Nanobody edits against a TetR-like C-terminal domain-containing protein

The target was a TetR-like C-terminal domain-containing protein from Streptosporangiaceae.

Target sequence: MPDRIAGWERLFDHVDRHHRLYAALLGRRGDPSFSARLREHCVELARDRLRNVRDHNASDTGQEMPPGELELVFAANLTLTAIIWWLEQHRPLPARQMAEAVVRFATQGYFGALSLDVLPPRP

Starting nanobody, numbered sequentially along the chain: QVQLQESGGGLVEAGGSLRLSCLGSGLTFTFDIMGWFRQAPGKEREFVASIGEDRITINYADSVKGRFTISRDNAKNTVYLQMSSLKPEDTAVYYCAGIYKDFNLVWGQGTQVTVSS

Modelled complex:
């Protein structure tokens, strides 16, 4: 599998290089149309990731996952929210760590991202 | 190769007006979002105004709302900032910014605006 977070890392890297502009555009005084365009880009990032995962796991069950449009929207909004939080906090983490955190949360949920067990022990 | 070039800066008396222009070049499509920022000596660059490709999505910094008007000509890849009721506090280098193709950003080189008392 190629670097599984490369798209997200490129996104956060880009935002980092232009953080003052993006802070204004994504903050409270931002431009709603810009946020929507950025969100659409994030949907395509998530779609590419899902496609690559499915291609890598080609021998999975015949009841493969649906197109996942709702889940892609969730992943996109998670990404956008992470960018906004990151800019508001004056970018407290490196871009790669942000990308890893977003992808981990998107693929595992917040219990998984925090290394918590979500299943009870078997009797 | 995508470039932005500001023009129209200069000296003006308080209460006066200036019109800034920013021309985009090096591309075959229209910027998604264009905007203006400014930087006074010793201060951080701050957001002034933005305008989307739709020419409807417009945002102003509170400090300029009611005095400045942003506009653009999509056919010319040009954004304008009409500044009225200028104050000495508006003295700064004004920068154009543009978002194109998947939110790529480009900055202009800036044009000096100086407002005398």
């Amino acid at each position: 599998m190629p670097d599984r977070i490369a798209g997200w890392e490129r996104l956060f890297d880009h935002v980092d290089r232009h953080h003052r502009l993006y802070a204004a555009l994504l903050g409270r005084r931002g431009d709603p149309s810009f946020s929507a365009r950025l969100r659409e880009h994030c949907v395509e990032l998530a779609r590419d990731r899902l496609r690559n995962v499915r291609d890598h796991n080609a021998s999975d069950t015949g009841q493969e996952m649906p197109p996942g449009e709702l889940e892609l929207v969730f992943a996109a909004n998670l990404t956008l929210t992470a960018i906004i939080w990151w800019l508001e906090q004056h970018r407290p983490l490196p871009a790669r760590q942000m990308a890893e955190a977003v992808v981990r949360f998107a693929t595992q949920g917040y219990f998984g991202a925090l290394s918590l067990d979500v299943l009870p022990p078997r009797p | 190769q995508v470039q932005l070039q500001e023009s129209g800066g200069g000296l003006v008396e308080a209460g006066g007006s200036l019109r800034l222009s920013c021309l985009g070049s090096g591309l075959t499509f229209t910027f998604d979002i264009m905007g203006w920022f400014r930087q006074a000596p010793g201060k951080e660059r701050e957001f002034v105004a933005s305008i989307g490709e739709d020419r409807i999505t417009i945002n102003y910094a509170d400090s300029v709302k009611g005095r400045f008007t942003i506009s653009r000509d999509n056919a010319k890849n040009t954004v304008y900032l009409q500044m009225s009721s200028l104050k000495p506090e508006d003295t700064a280098v004004y920068y154009c910014a543009g978002i194109y193709k998947d939110f790529n950003l480009v900055w202009g080189q800036g044009t000096q605006v100086t407002v005398s008392s």

All structures and changes in binding described here were computed, not measured.

The first mutant combined S50N, N59Y, I99L and L105H, and its predicted affinity was lower. In the starting binder's CDR3, I99 had rested on target F34, and L105 on target H18, L21 and Y22, while CDR2 residues S50 and N59 only grazed target D31. The mutant could not be docked reliably, so no individual edit could be blamed.

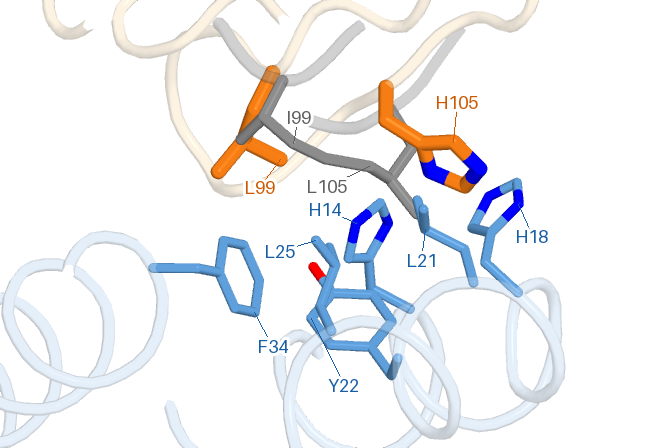
L105H and I99L near target H18, L21, Y22 and F34, with old side chains gray, new ones orange and target residues blue. Throughout, dashed lines are the polar contacts of just the one model drawn; only those that persist from model to model count as bonds in the text.

T57L, N59D, F103L and L105I together were also disfavored by the calculation. Binder F103 had lain against target Y22, F34, L38 and H41, its backbone hydrogen bonding to H14 and Y22. Leucine may have filled that largely helical patch less well, but no dependable pose emerged.

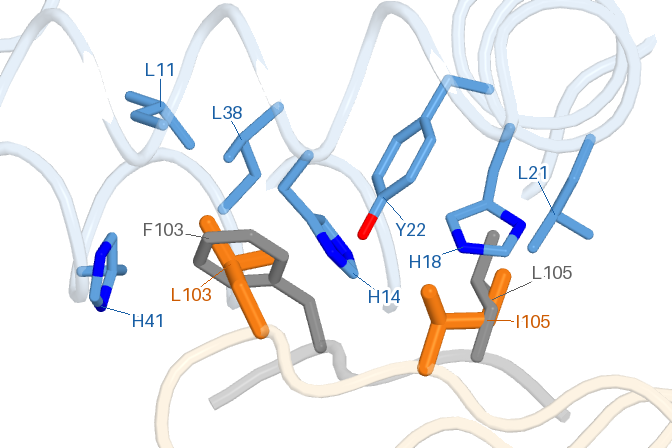
F103L and L105I near target H14, L21, Y22, L38 and H41.

Pairing S50N with D54F in CDR2 had a negative predicted effect. Binder S50 had scarcely reached the target and D54 had no steady contact, so the old contacts did not explain the result, and the new placement was uncertain.

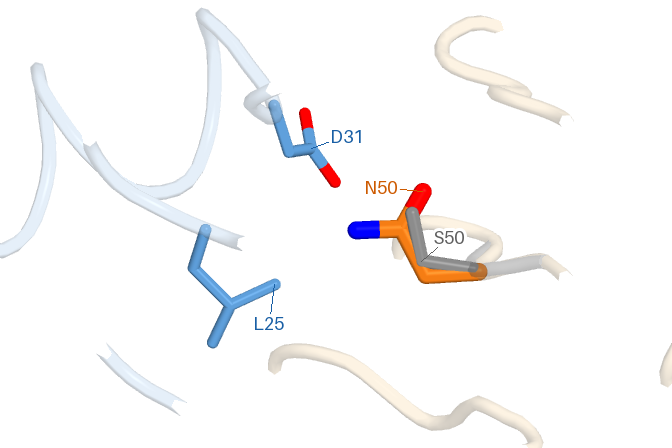
S50N, laid onto the earlier pose, near target L25 and D31.

N104R with L105V was predicted to stabilize the complex, and this mutant became the current lead. Binder N104 had brushed target H14, whereas R104 held no steady contact. The smaller V105 kept target H18 and L21 but let go of Y22. Elsewhere, binder F47 gained packing on target L25 and G30, and binder S50 a hydrogen bond to target D31, although binder I33 left target F34 and binder F103 stopped packing on target Y22. The benefit may have come from this resettling.

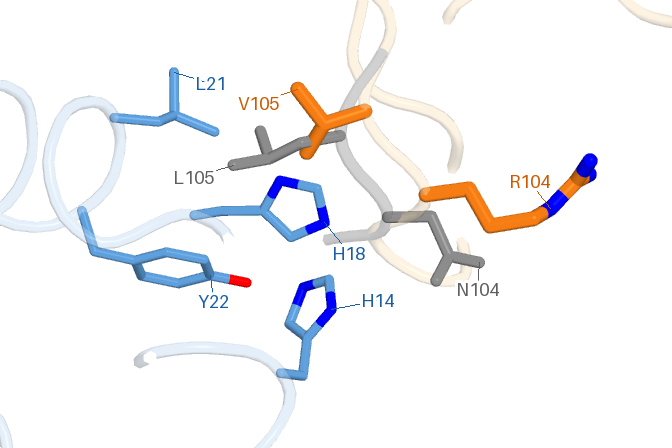
L105V and N104R near target H14, H18, L21 and Y22.

With I33A, S50D, F103Y and V105R, predicted affinity was far lower. The model found no trustworthy pose. Plausibly, binder D50 put a negative charge beside target D31, where serine had made a hydrogen bond, and binder R105 put a positive one against the nonpolar target L21.

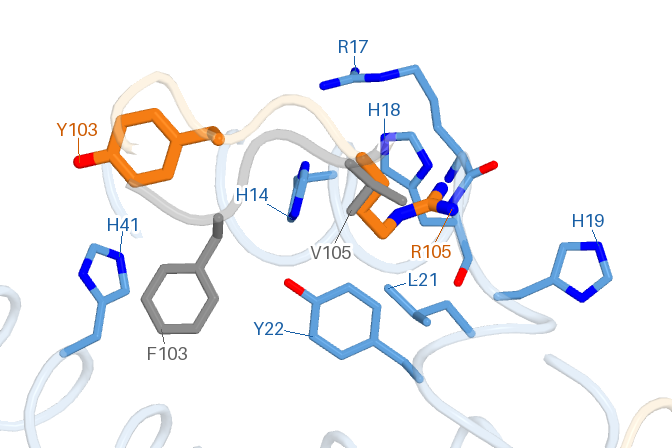
F103Y and V105R, laid onto the earlier pose, near target H14, H18, L21 and H41.

The lone CDR1 edit I33M was favored by the calculation and was carried into the current lead. Isoleucine had leaned on target R37, while methionine reached target L25 and F34, a hydrophobic surface that probably suited its flexible, unbranched chain. Target R37 also gained packing from binder D32 and a hydrogen bond from the backbone of binder Y100.

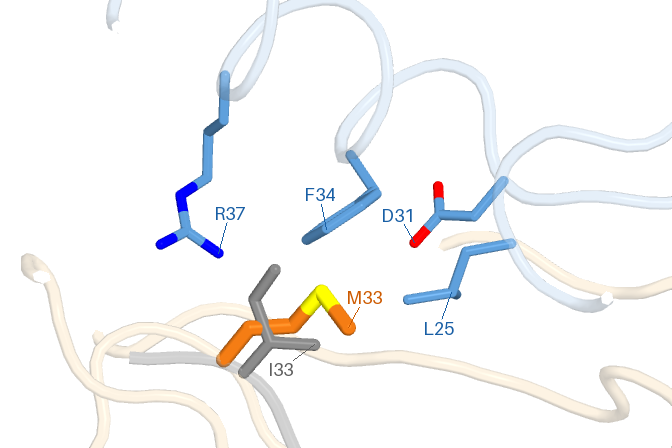
I33M near target L25, F34 and R37.

M33Y with I99Y was predicted to destabilize the complex severely. Both binder residues had touched target F34, with M33 also on L25 and I99 on L21. Two tyrosines may have crowded this shared surface, though there was no reliable structure to check.

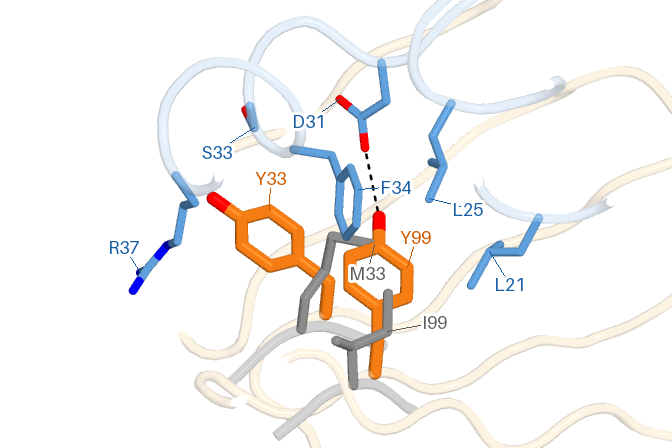
I99Y and M33Y near target L21, L25 and F34.

N59L made the nanobody less likely to bind, by the model. Binder N59 had by now been hydrogen bonding to target D31 and S33 and packing on D31 and P32. Leucine, unable to make those side-chain bonds, touched target G30 instead. The pose shifted, and framework F37 and F47 lost target L25, a loss that a new salt bridge from binder E44 to target R20 apparently did not offset.

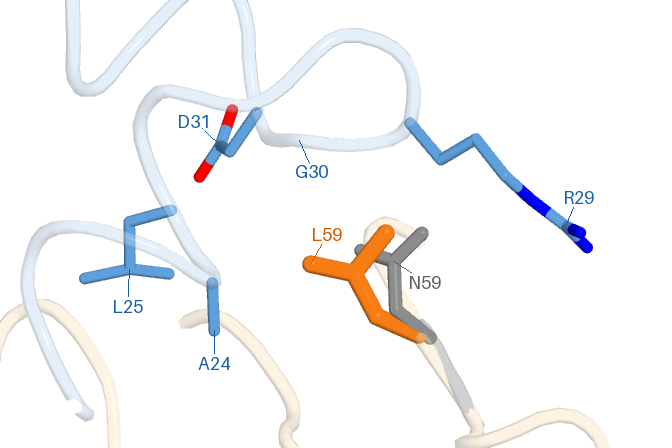
N59L, with the old binder laid onto the new pose, near target G30 and D31.

The predicted effect of N59S with Y100Q was strongly negative. Binder S59 kept the hydrogen bond to target D31 but missed P32 and S33, perhaps being too short. Binder Q100 lacked the backbone bond that Y100 had made to target R37. Either loss could have contributed.

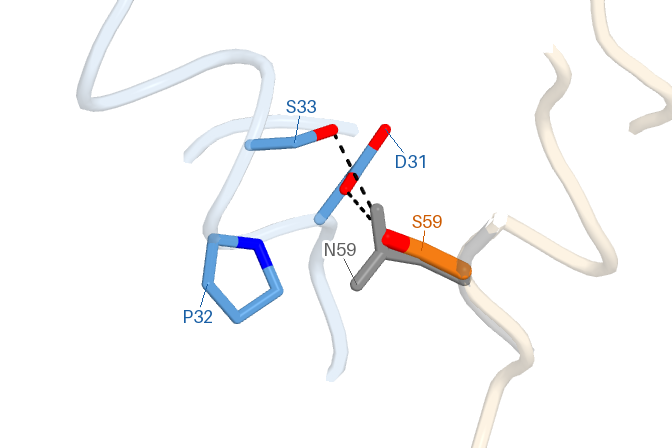
N59S near target D31, P32 and S33.

A mutant carrying D32W, M33W, N59M and V105D was heavily disfavored by the calculation. It gave up the aspartate at binder position 32 that formed a salt bridge with target R37, and introduced one at the position facing target L21. Both seemed poor matches, but its pose was unresolved.

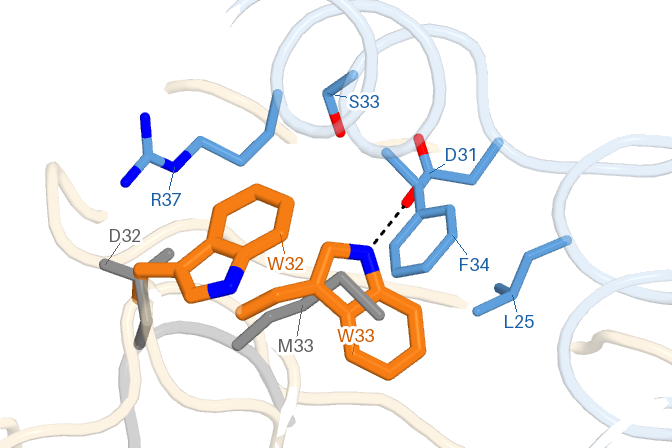
M33W and D32W near target L25, F34 and R37.

D102F alone gave much lower predicted affinity. Binder D102 had held no steady contact, and the mutant could not be placed with confidence. One possibility was that the new ring competed with neighboring F103, which already covered target F34, R37, L38 and H41.

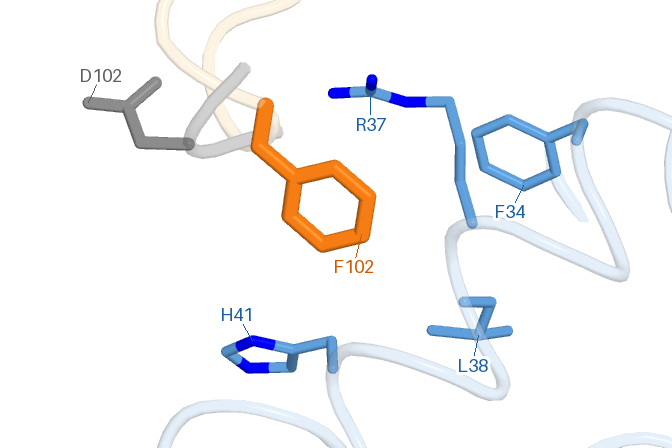
D102F near target F34, R37, L38 and H41.

N59R was predicted to destabilize the complex greatly. Arginine still packed on target D31 and P32, but lost asparagine's hydrogen bonds and made no salt bridge with D31, suggesting that geometry mattered more here than opposite charge. Binder R45 also came against the like-charged target R20.

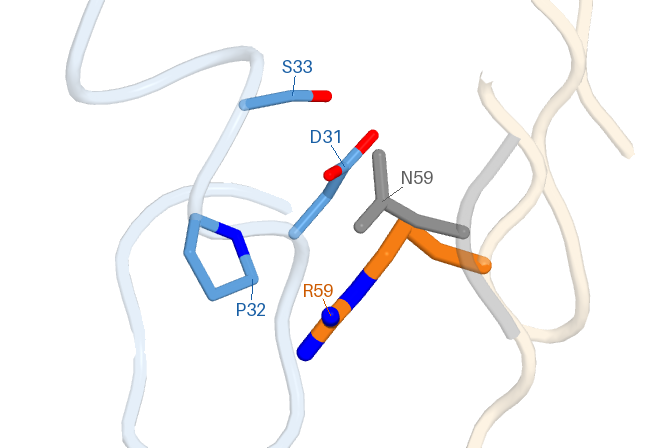
N59R near target D31, P32 and S33.

S50L left predicted affinity about the same and was not kept. Leucine exchanged serine's hydrogen bond to target D31 for packing on target A24 and L25. As the pose shifted, binder F37 and E44 gained target R20, while binder F37 and F47 lost target L25, so gains and losses seemed to cancel.

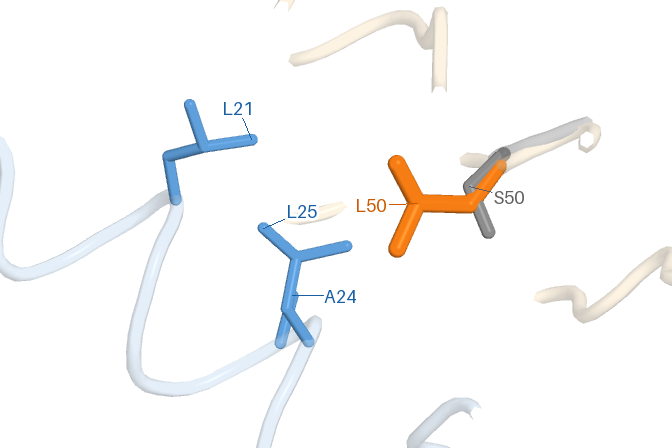
S50L, with the old binder laid onto the new pose, near target L21, A24 and L25.

With N59K and I99T, the nanobody was far less likely to bind, by the model. No credible pose was obtained. Lysine probably could not reproduce asparagine's bonds to target D31 and S33, and the shorter threonine may have covered less of target L21 and F34.

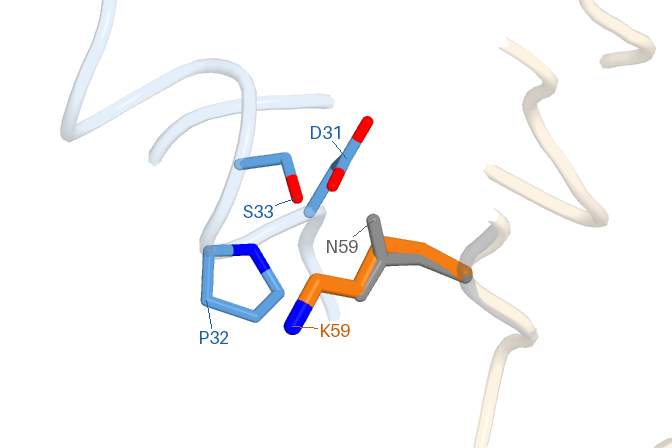
N59K, laid onto the earlier pose, near target D31, P32 and S33.

M33N with N59Y had a large negative predicted effect. Binder N33 abandoned target L25 and F34, only skimming D31, S33 and R37. Binder Y59 lay on target D31, P32 and S33 without hydrogen bonding. Target R37 also lost its packing with binder D32 and its backbone bond from binder Y100.

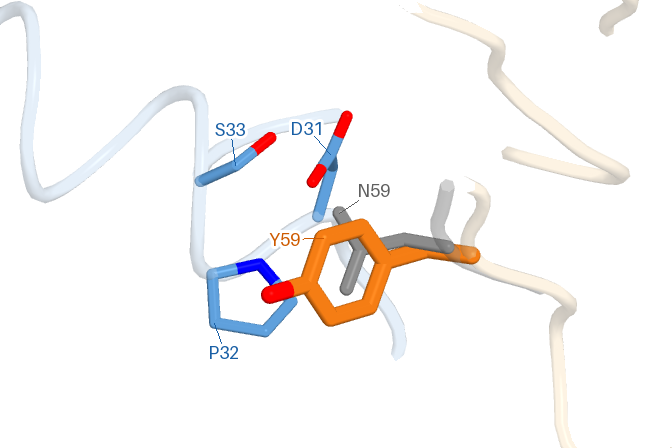
N59Y near target D31, P32 and S33.

Y100W with F103Y lowered predicted affinity sharply. Binder W100 lost the backbone bond to target R37. Binder Y103 retained target H14 and H41 but withdrew from F34, R37 and L38, perhaps because its hydroxyl was unwelcome in that largely nonpolar patch.

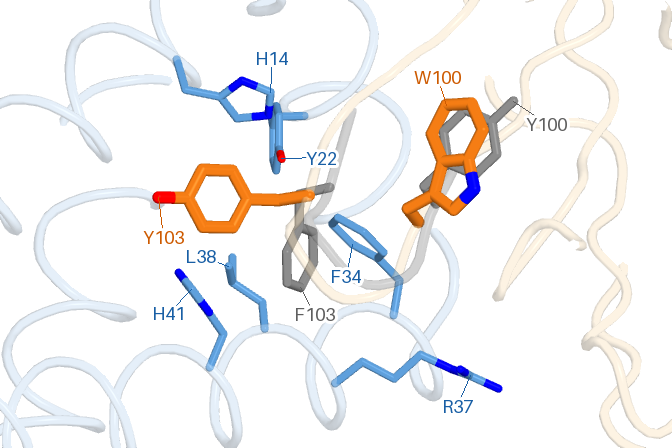
F103Y and Y100W near target H14, F34, R37, L38 and H41.

I99E, Y100F, D102F and F103H together gave higher predicted affinity, making this mutant the current lead. Binder F102 took over from F103, packing on target Y22, F34, R37, L38 and H41 and bonding to H14 through its backbone, while binder H103 merely brushed H14. Binder E99 kept target L21 and F34 and added a salt bridge to R37. Binder F100 had no steady contact, and binder M33 lost target L25. Since D102F alone had been disfavored, the patch may have had room for just one phenylalanine, though no edit could be credited separately.

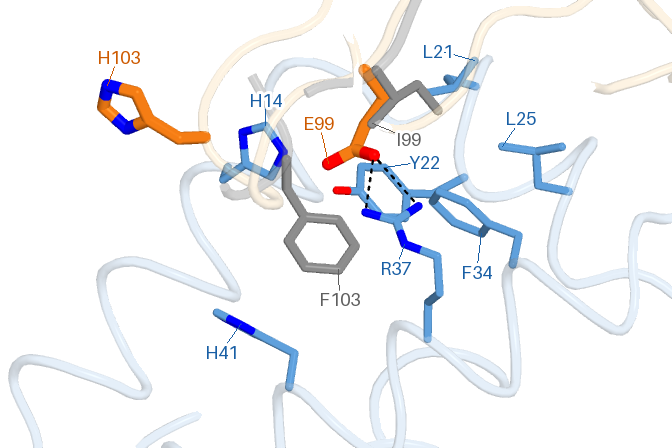
F103H and I99E near target H14, L21, F34 and R37.

N59F was strongly disfavored by the calculation. The pose shifted, and phenylalanine found no steady contact in place of those asparagine had made with target D31, P32 and S33. Losing the hydrogen bonds to that loop and the start of the next helix was again the likely cause.

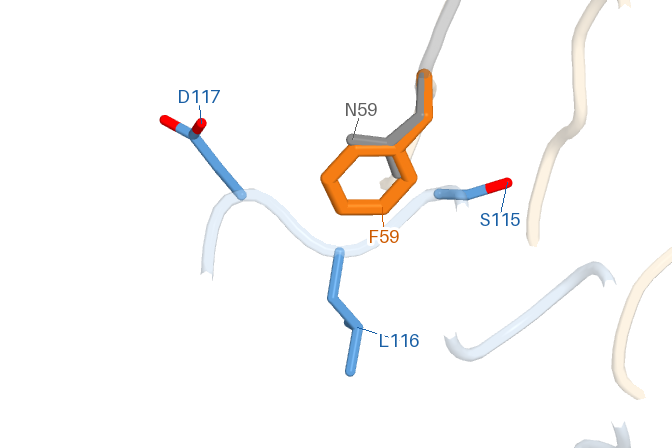
N59F, with the old binder laid onto the new pose, shown with target S115, L116 and D117.

The best design overall carried I33M, I99E, Y100F, D102F, F103H, N104R and L105V. It had a confidently modelled interface and far higher predicted affinity than the starting nanobody.

Final sequence: QVQLQESGGGLVEAGGSLRLSCLGSGLTFTFDMMGWFRQAPGKEREFVASIGEDRITINYADSVKGRFTISRDNAKNTVYLQMSSLKPEDTAVYYCAGEFKFHRVVWGQGTQVTVSS

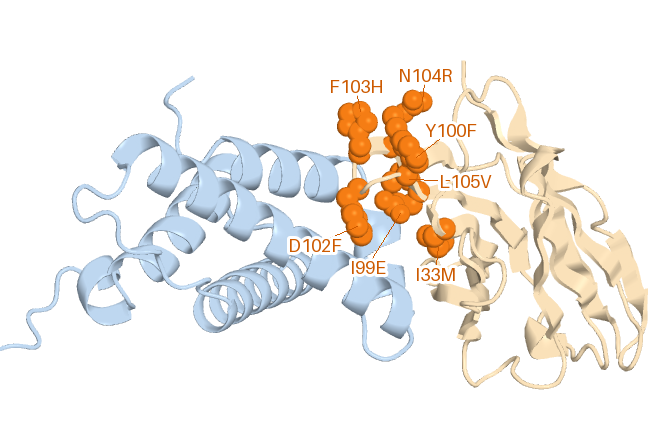
The whole final complex, with the target pale blue, the binder pale orange and side chains that differ from the start as orange spheres.

Against this target, the predictions favored a single CDR3 phenylalanine, at binder position 102 in the best design, on the patch around target F34, L38 and H41. They favored nonpolar cover for target L21, A24 and L25, supplied by binder F37, F47, V105 and W107, and methionine at binder position 33 against target F34. Target R37 was best met by the acidic binder D32 and E99. Target D31 and S33 called for a precise polar partner, binder N59, with S50 a more replaceable helper at D31. The predictions argued against replacing N59, which was disfavored in every mutant that did so, and against adjacent phenylalanines at 102 and 103. Bulky rings at binder position 33, tyrosine at 103 and charges at 105 also looked best avoided, although they were tested only alongside other edits.